A Small Helical Binder on a C-Type Lectin, One Substitution at a Time

The target is a C-type lectin, annotated as mannose-binding-like, from the oyster Magallana angulata; the sequence shown may be one domain of it.

Target sequence: MAKHVPVPKVCPKGWKSRKGSCYQVFSEKVNWFQAQMNCRKHDSTLVQIEDELENQWLKKQYPDIKMATWIDAVDLGKEGQWMWFSSGKTAAYLPWFSGEPNNHNSIEHCAVIFNNGNEKWNDTKCHYSFYFMCEKKNILVYNL

The binder is a minibinder of 64 residues, and this is where it begins.

Starting binder sequence: MSRFVRELKEVRMVVDAFEIVIRAIRSGKYTAEEAKELFYKYAAPRHLKYLIRAVDMYIELEGQ

Structure prediction before any mutation:
């Protein structure tokens, strides 16, 4: 059986395509955990923003996002150690996180992005309600 | 072996494990403690502590 470089056959209607991934922002305000489960309903995860090129591309695709928007980054395992929840990998690219060395009492374990000027990527309380961005990566399963 | 245990053994992604655990609890077949215990016993995700913390927080928020 031959394999291709994995790309979703076609991104769902309205989703934006980049380098084998599909992206969509949802204007439903929910907590981080519900946001992740909502992405799962779309066979996707919260977005992993892995480098500056991806970040700048997303900023251009969603110029109207002025609300904080959930992404897949958390430090739920160890304060200050940010990782992509869905993969379990360390989040090496999270510019301007307020997750500098934490004192032991931090309660902000989930990350949001904005697309409004030079605002920092922020850690925030996971129970707050924000928009969320899903990413469908095309690397797991092909046609048999 | 239960379907839940089989799914835990086969899971590859942390987000899939989270979904499997939440579904098991919501089914009513397992308490949260039972589901987490079986997750610890059978699942392979390297970051078990943050998954369990995520499950606890999700359950707490659903109860509000």
């Amino acid at each position: 059986m031959a394999k291709h470089v994995p790309v979703p056959k076609v991104c769902p209607k309205g989703w934006k395509s980049r380098k084998g991934s599909c992206y969509q922002v949802f204007s439903e305000k929910v907590n981080w955990f519900q946001a992740q489960m909502n992405c799962r309903k779309h066979d996707s995860t919260l977005v992993q923003i892995e480098d500056e090129l991806e970040n700048q591309w997303l900023k251009k695709q969603y110029p109207d996002i002025k609300m904080a928007t959930w992404i897949d980054a958390v430090d739920l395992g160890k304060e200050g150690q940010w990782m992509w929840f869905s993969s379990g990998k360390t989040a090496a690219y999270l510019p301007w996180f307020s997750g500098e060395p934490n004192n032991h009492n931090s309660i902000e374990h989930c990350a949001v992005i904005f697309n409004n000027g030079n605002e920092k990527w922020n850690d925030t309380k996971c129970h707050y309600s924000f928009y969320f961005m899903c990413e469908k990566k095309n690397i797991l399963v092909y046609n048999l | 072996m239960s379907r839940f245990v089989r799914e835990l053994k086969e899971v590859r992604m942390v987000v899939d494990a989270f979904e499997i655990v939440i579904r098991a609890i919501r089914s009513g077949k397992y308490t949260a403690e039972e589901a987490k215990e079986l997750f610890y016993k059978y699942a392979a995700p390297r970051h078990l502590k943050y998954l369990i913390r995520a499950v606890d927080m999700y359950i707490e928020l659903e109860g509000q």

Structures and outcomes alike are computed, not measured: each effect reported here rests on how a structure prediction model scores the interface. Whether any of these designs really binds is unknown.

Now the site. On the target, a helix offers Phe33, Gln36, Met37 and Arg40, and nearby loops add Asn31, Leu76, Met83, Phe85 and His127. It is a greasy, aromatic patch with a positive charge at one side. The binder covers it with two helices. From helix 2, Val15 and Phe18 lie against the patch while Asp16 and Glu19 form salt bridges with the target's Arg40. From helix 4 come Tyr50, Arg53, Ala54, Met57, Tyr58 and Leu61. This design is the first parent.

Problem: Sort K9R plus I22K, on helices 1 and 2, into one of three bins: stronger binder, weaker binder, or no change.

Solution: Weaker binder, by a large predicted margin; the parent stays. In the parent neither Lys9 nor Ile22 holds a steady contact with the target. The model finds no reliable placement for the variant, so there are no new contacts to read, and the old ones do not explain the fall.

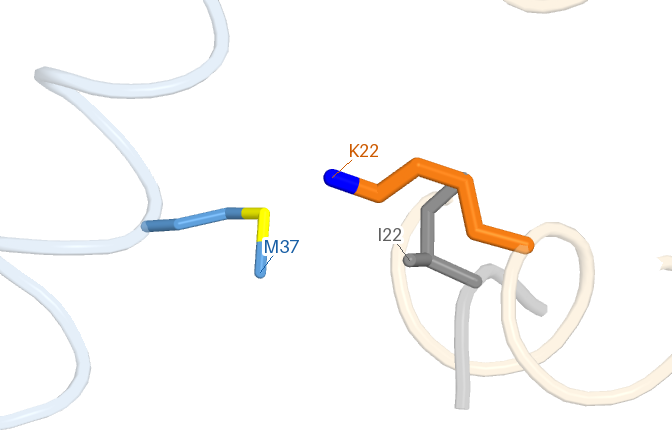
I22K in close-up, with the old side chain gray, the new one orange and the target's Met37 blue. Each close-up shows one of several predicted models, with close polar atoms joined by dashes; the description keeps to bonds found in a majority of the models.

Problem: If the F18H, L61F variant were made, would it lose its grip on the target?

Solution: Yes, its grip is predicted to loosen greatly, and the parent is kept. Phe18 on helix 2 sits against the target's Phe33, Met37 and Phe85; Leu61 on helix 4 touches Asn31, Phe33 and His127. The variant's pose is too uncertain to show what replaces them. Perhaps the more polar His suits that greasy pocket poorly, but the two substitutions are not separated.

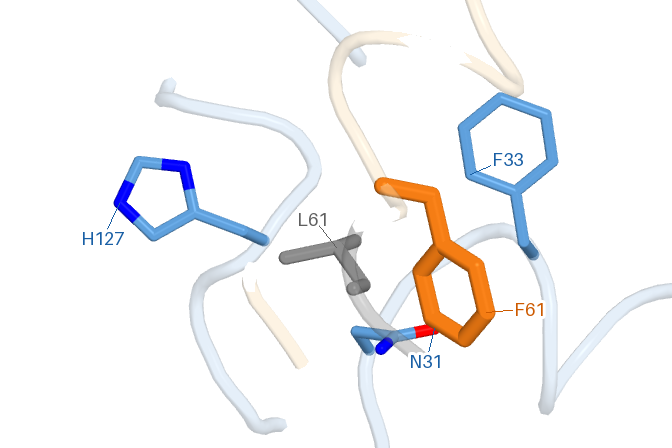
L61F beside the target's Asn31, Phe33 and His127.

Problem: Do F18L, L51R and A54L together improve complementarity at the interface with the target?

Solution: No, predicted binding worsens greatly, so the parent is unchanged. Phe18 again gives up its place by Phe33, Met37 and Phe85. On helix 4, Leu51 only grazes the target's Phe85, while Ala54 rests on Phe33 and Phe85. No dependable pose emerges. One possible reason is that Leu, though nonpolar, lacks the aromatic ring of Phe18; any of the three could be at fault.

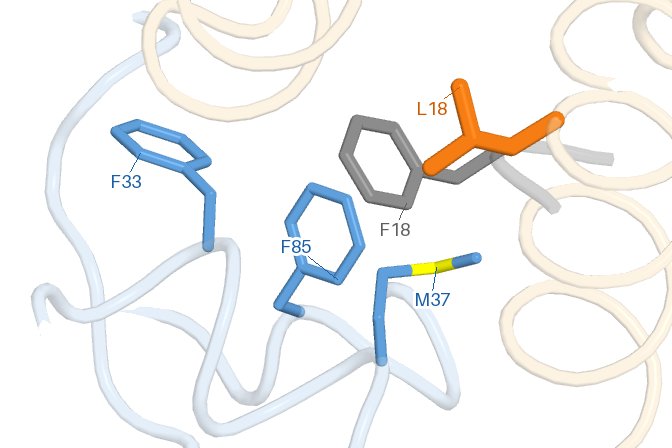
F18L, laid onto the earlier design's pose, near the target's Phe33, Met37 and Phe85.

Problem: Would the Y50D, R53K variant hurt the binder's grip on the target?

Solution: No, predicted binding should hold steady, and the parent stays in place. On helix 4, Tyr50 touches the target's Leu76, Gly77, Met83 and Phe85; Asp50 keeps Leu76 and Gly77 and hydrogen-bonds to the backbone of Gly77. Arg53 hydrogen-bonds to the backbone of Leu76 and to His109, whereas Lys53 only touches Leu76. The new bond may offset part of what is lost.

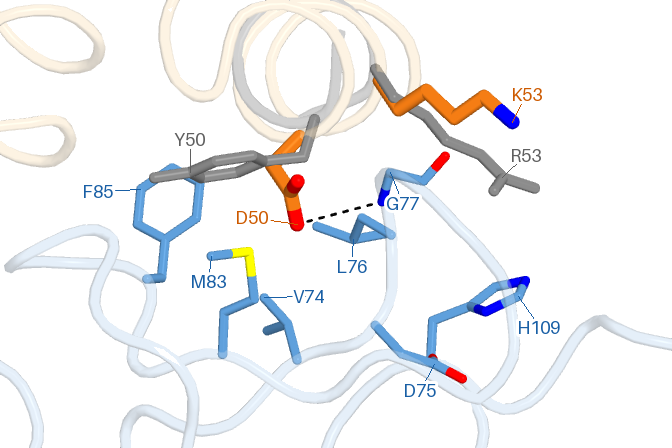
Y50D and R53K among target residues including Leu76, Gly77, Met83, Phe85 and His109.

Problem: Would R3E with L51E likely compromise the hold of the binder on the target?

Solution: Yes, likely compromising it, according to the model; the parent remains. Arg3 on helix 1 has no steady contact before or after. Leu51's glancing touch on the target's Phe85 disappears with Glu. Elsewhere, Met13 leaves Ser87 and Ile22 gains Met37. These are small shifts, and they do not clearly account for the drop.

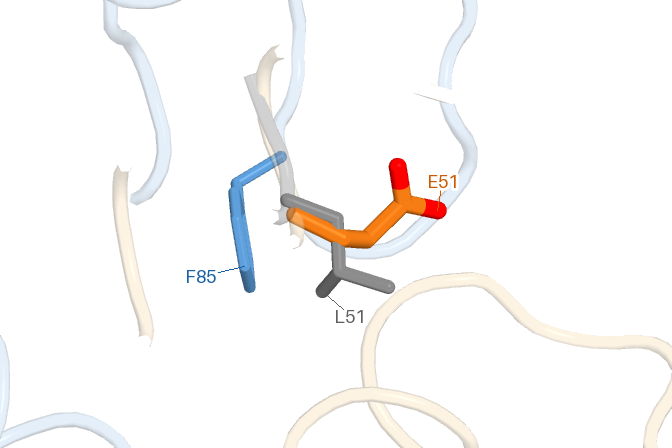
L51E next to the target's Phe85.

Problem: Sort R53Q plus A54R into one of three bins: stronger binder, weaker binder, or no change.

Solution: Weaker binder, with a large predicted loss, and the parent carries on. These helix 4 neighbors do different jobs: Arg53 hydrogen-bonds to the backbone of Leu76 and to His109, and little Ala54 nestles against the target's Phe33 and Phe85. The variant's placement cannot be trusted. A bulky, charged Arg probably fits badly between two aromatic rings, though R53Q may share the blame.

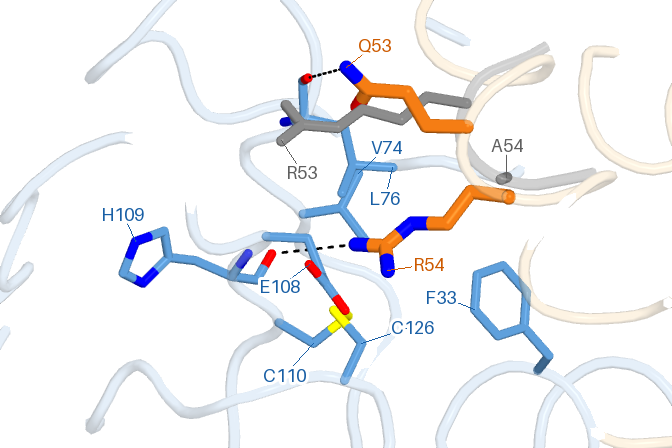
R53Q and A54R near target residues including Phe33, Leu76 and His109.

Problem: If the V15N, M57N variant were made, would it lose its grip on the target?

Solution: Yes, its grip is predicted to loosen greatly; the parent is retained. Val15 on helix 2 touches the target's Gln36, Arg40, Thr45 and Ser86, and its backbone bonds to that of Ser86. Met57 on helix 4 covers Phe33 and Cys126. Again the model commits to no arrangement. Two polar Asn side chains plausibly give up nonpolar contact, but which matters more is untested.

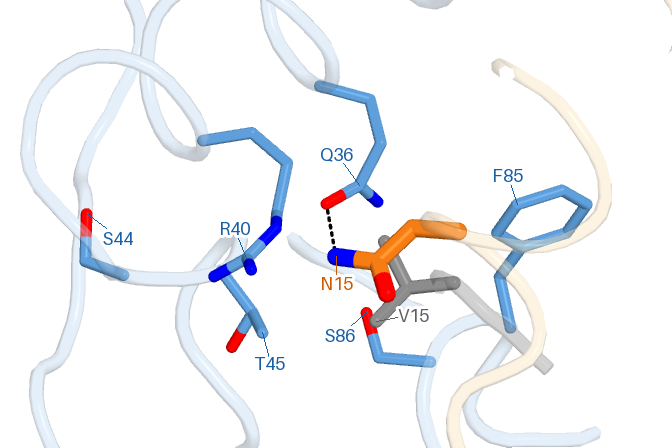
V15N near the target's Gln36, Arg40, Thr45, Phe85 and Ser86.

Problem: Does the trio R53H, Y58I and L61F improve complementarity at the interface with the target?

Solution: No, predicted binding worsens greatly, and the parent stands. All three lie on helix 4. Arg53 reaches Leu76 and His109, Tyr58 covers the target's Phe33 and Met37, and Leu61 meets Asn31, Phe33 and His127. The variant has no believable pose. Losing the aromatic Tyr58 may matter, but nothing here isolates it.

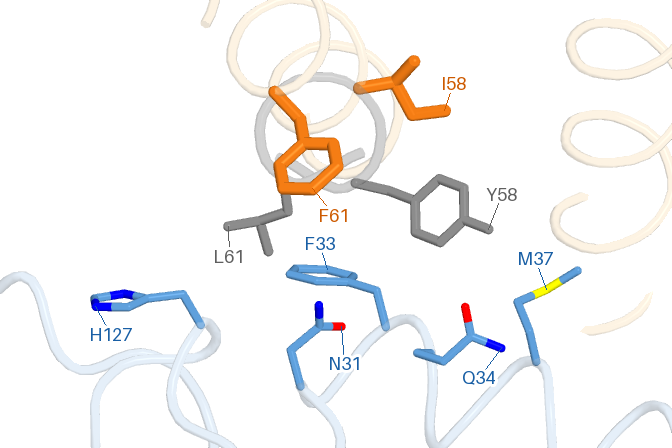
Y58I and L61F, laid onto the earlier design's pose, near the target's Asn31, Phe33, Met37 and His127.

Problem: Would the M13H, H47P, L61Y variant hurt the binder's grip on the target?

Solution: No, it is predicted to improve it, and this variant becomes the new parent. In one loop, Met13 touches the target's Ser87, while His13 moves to Arg40. In another, His47 touches Met83 and Pro47 touches nothing steadily. On helix 4, Tyr61 keeps His127 but drops Asn31 and Phe33. Val15 gains Phe85, Tyr50 gains Gly88 and Met57 gains Leu76, while the backbone bonds from Val14 and Val15 to Ser86 vanish. The new nonpolar contacts may help, but no single substitution earns the credit.

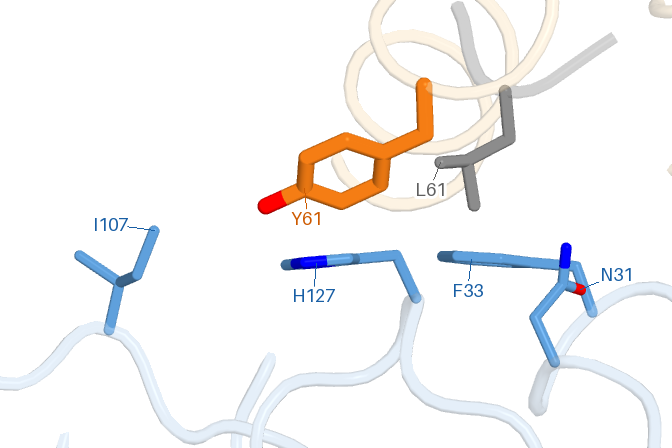
L61Y beside the target's Asn31, Phe33, Ile107 and His127.

Problem: Would H13F with F18D likely compromise the hold of the binder on the target?

Solution: Yes, likely compromising it, with a large predicted loss; the parent is kept. His13 in its loop lies against the target's Arg40, and Phe18 on helix 2 against Phe33 and Met37. The variant yields no settled pose. A negative charge at 18 would probably sit poorly among greasy side chains, though H13F changes at the same time.

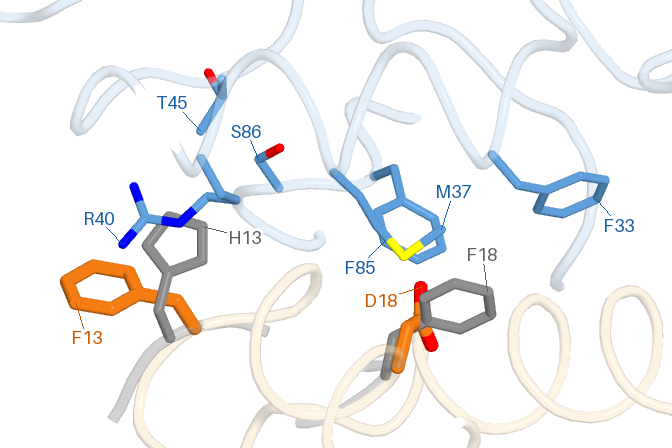
H13F and F18D, laid onto the earlier design's pose, near the target's Phe33, Met37, Arg40 and Phe85.

Problem: Sort L51W plus Y61N, both on helix 4, into one of three bins: stronger binder, weaker binder, or no change.

Solution: Weaker binder, the model predicts, and the parent remains. Both new side chains keep the old partners: Trp51 still touches the target's Phe85, and Asn61 still touches His127. Val14 swaps Phe85 for Ser86. Asn is smaller and more polar than Tyr, so its contact may be worth less, but the contact list alone hardly explains the result.

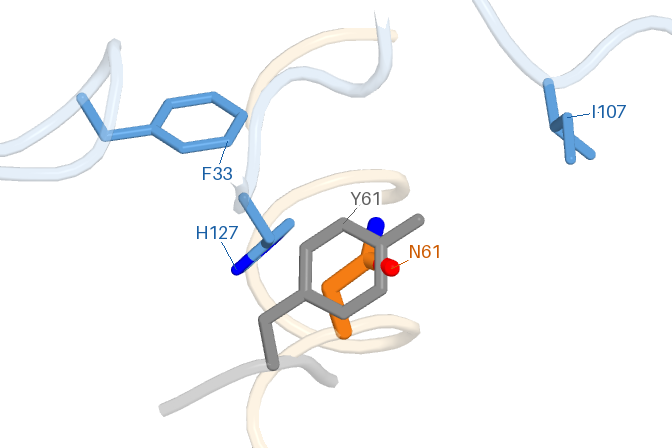
Y61N near the target's Phe33, Ile107 and His127.

Problem: If the E19M, A54S variant were made, would it lose its grip on the target?

Solution: Yes, its grip is predicted to loosen, so the parent stays. On helix 2, Glu19 touches the target's Met37, and Met19 adds Arg40. On helix 4, Ser54 keeps Ala54's contact with Phe85, while Met57 loses Cys126. One guess is that removing a negative charge near Arg40 costs something; A54S could equally contribute.

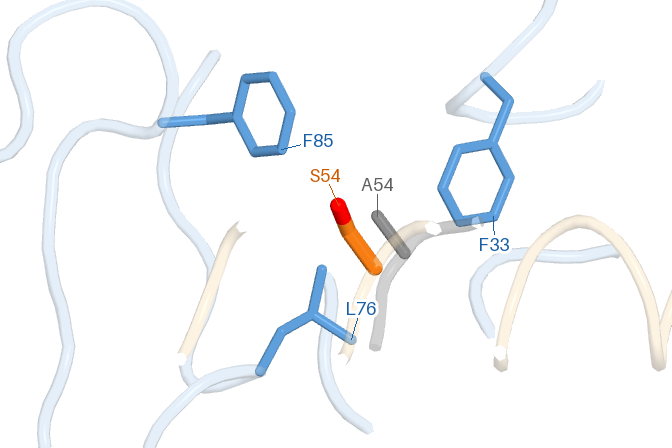
A54S near the target's Phe33, Leu76 and Phe85.

Problem: Does pairing Y50S with R53Y improve complementarity at the interface with the target?

Solution: No, predicted binding worsens, and the parent is unchanged. On helix 4, Tyr50 touches the target's Leu76, Met83, Phe85 and Gly88 and hydrogen-bonds to the backbone of Phe85; Ser50 keeps only a touch on Phe85. Tyr53 stays on Leu76 but loses Arg53's hydrogen bonds to the Leu76 backbone and to His109. The small Ser probably covers too little surface, though the pair is not separated.

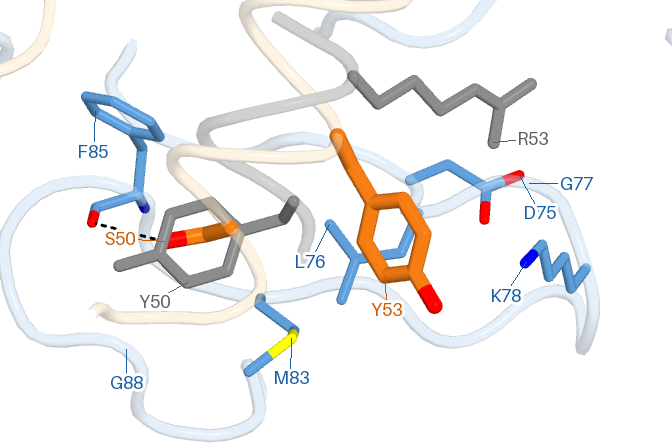
Y50S and R53Y among target residues including Leu76, Met83, Phe85 and Gly88.

Problem: Would the Y50N, A54Q, Y61H variant hurt the binder's grip on the target?

Solution: Yes, it is predicted to weaken binding greatly, and the parent holds its place. All three positions are on helix 4. Asn50 keeps Met83 and Phe85 but loses Leu76, Gly88 and the hydrogen bond. Gln54 keeps the target's Phe85 and adds Trp32 and Val74; His61 adds a hydrogen bond to His127. Elsewhere, Arg53 loses its bond to His109 and Tyr58 its contact with Met37. Gained contacts evidently do not guarantee a gain; more polar side chains on a greasy patch may be part of the reason.

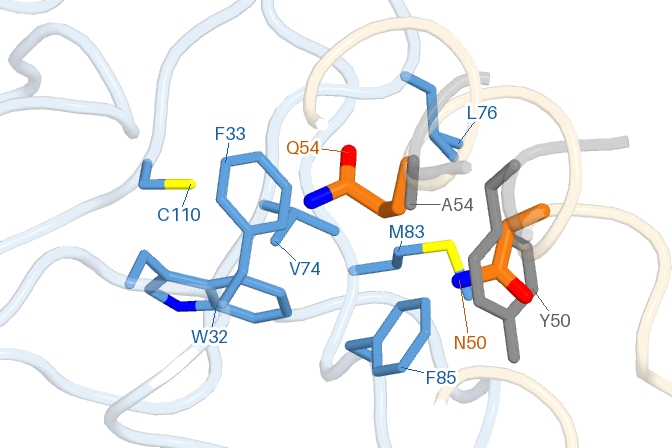
Y50N and A54Q near target residues including Trp32, Phe33, Val74, Met83 and Phe85.

Problem: Would V15Y, Y50I and L51S together likely compromise the hold of the binder on the target?

Solution: Yes, likely compromising it, with a large predicted loss; the parent continues. Val15 on helix 2 touches the target's Gln36, Arg40 and Phe85. On helix 4, Tyr50 spans Leu76, Met83, Phe85 and Gly88, and Leu51 touches Phe85. The model cannot place the variant with confidence. Tyr may be too large where Val fits, but the three changes are entangled.

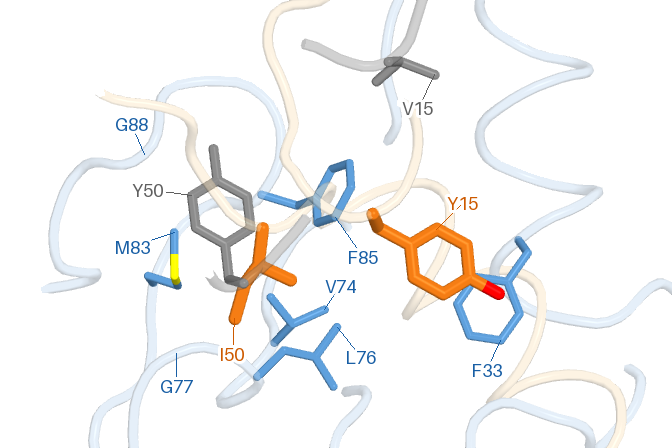
V15Y and Y50I, laid onto the earlier design's pose, near target residues including Leu76, Met83 and Phe85.

Problem: Sort L51E plus D56E, both on helix 4, into one of three bins: stronger binder, weaker binder, or no change.

Solution: Stronger binder, by prediction, and this variant becomes the parent. Yet Glu51 merely grazes the target's Phe85, which Leu51 had touched firmly, and residue 56 has no steady contact either way. Val15 trades Phe85 for Met37, and Arg53 loses its hydrogen bond to His109. The contacts do not explain this gain, nor which substitution brings it.

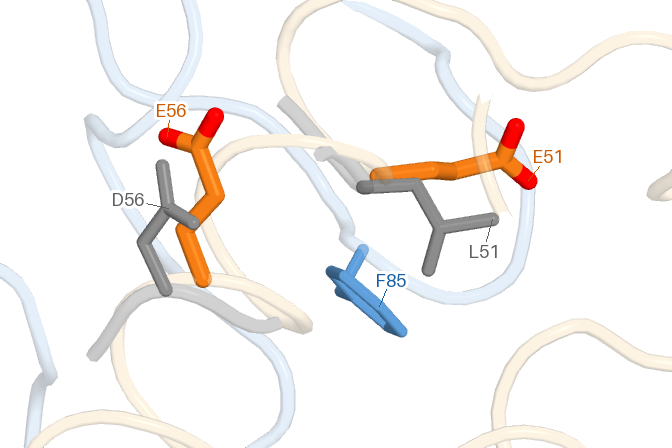
L51E and D56E, with the target's Phe85 shown.

Problem: If the I22K, Y61I variant were made, would it lose its grip on the target?

Solution: No, its grip is predicted to tighten, and it replaces the parent. On helix 2, Ile22 has no steady contact, while Lys22 hydrogen-bonds to the target's Gln34. On helix 4, Ile61 keeps His127 and adds Phe33. Phe18 gains Phe85, though Glu62 loses a hydrogen bond to Asn31. A polar partner for Gln34 and a nonpolar one for Phe33 both make chemical sense, but their shares are unknown.

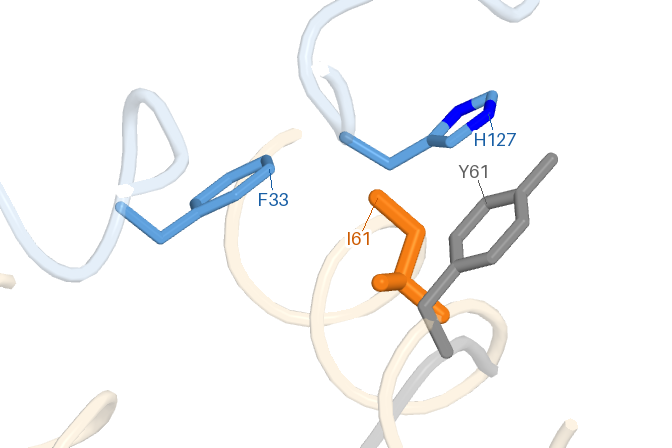
Y61I beside the target's Phe33 and His127.

That last variant is the overall best, predicted to be far better than the starting design. It carries M13H, I22K, H47P, L51E and D56E, and Ile in place of the original Leu61.

Final binder sequence: MSRFVRELKEVRHVVDAFEIVKRAIRSGKYTAEEAKELFYKYAAPRPLKYEIRAVEMYIEIEGQ

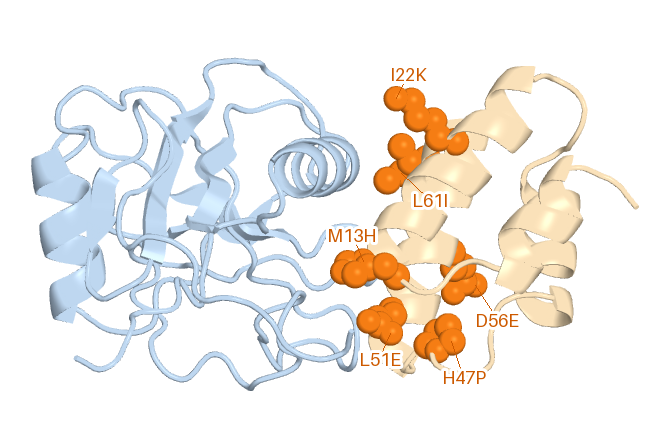
The whole final complex, target pale blue and binder pale orange, with side chains that differ from the start as orange spheres.

What, then, does this target want from a binder? The predictions favor a nonpolar, partly aromatic core. Phe18 lies against Trp32, Phe33, Met37 and Phe85, and its replacement by His, Leu or Asp always accompanies a large loss. Val15, Met57 and Tyr58 support it, and every variant that changes them fares far worse. Ala54 faces Phe85, and Leu, Arg, Ser and Gln there all appear in weaker variants, so a small nonpolar residue looks safest. All these losses come in combinations, so no position is proven alone.

At 61, nonpolar Ile is in the best design; Asn and His appear in weaker variants, as does Phe, for less obvious reasons. Tyr50 is worth keeping, although Asp is tolerated alongside R53K. Arg53's hydrogen bonds look dispensable, since the predicted grip survives without them.

Around the edge, polarity pays. Asp16 keeps its salt bridge with Arg40, His13 hydrogen-bonds to Arg40, and Lys22 reaches Gln34, though I22K also appears in a variant that falls far behind, beside K9R. Position 51 is similarly dependent on its company: Glu appears in both a weaker and a stronger variant. The predictions favor avoiding polar or charged groups in the core and bulk at 54, and treating the edge as the place to experiment.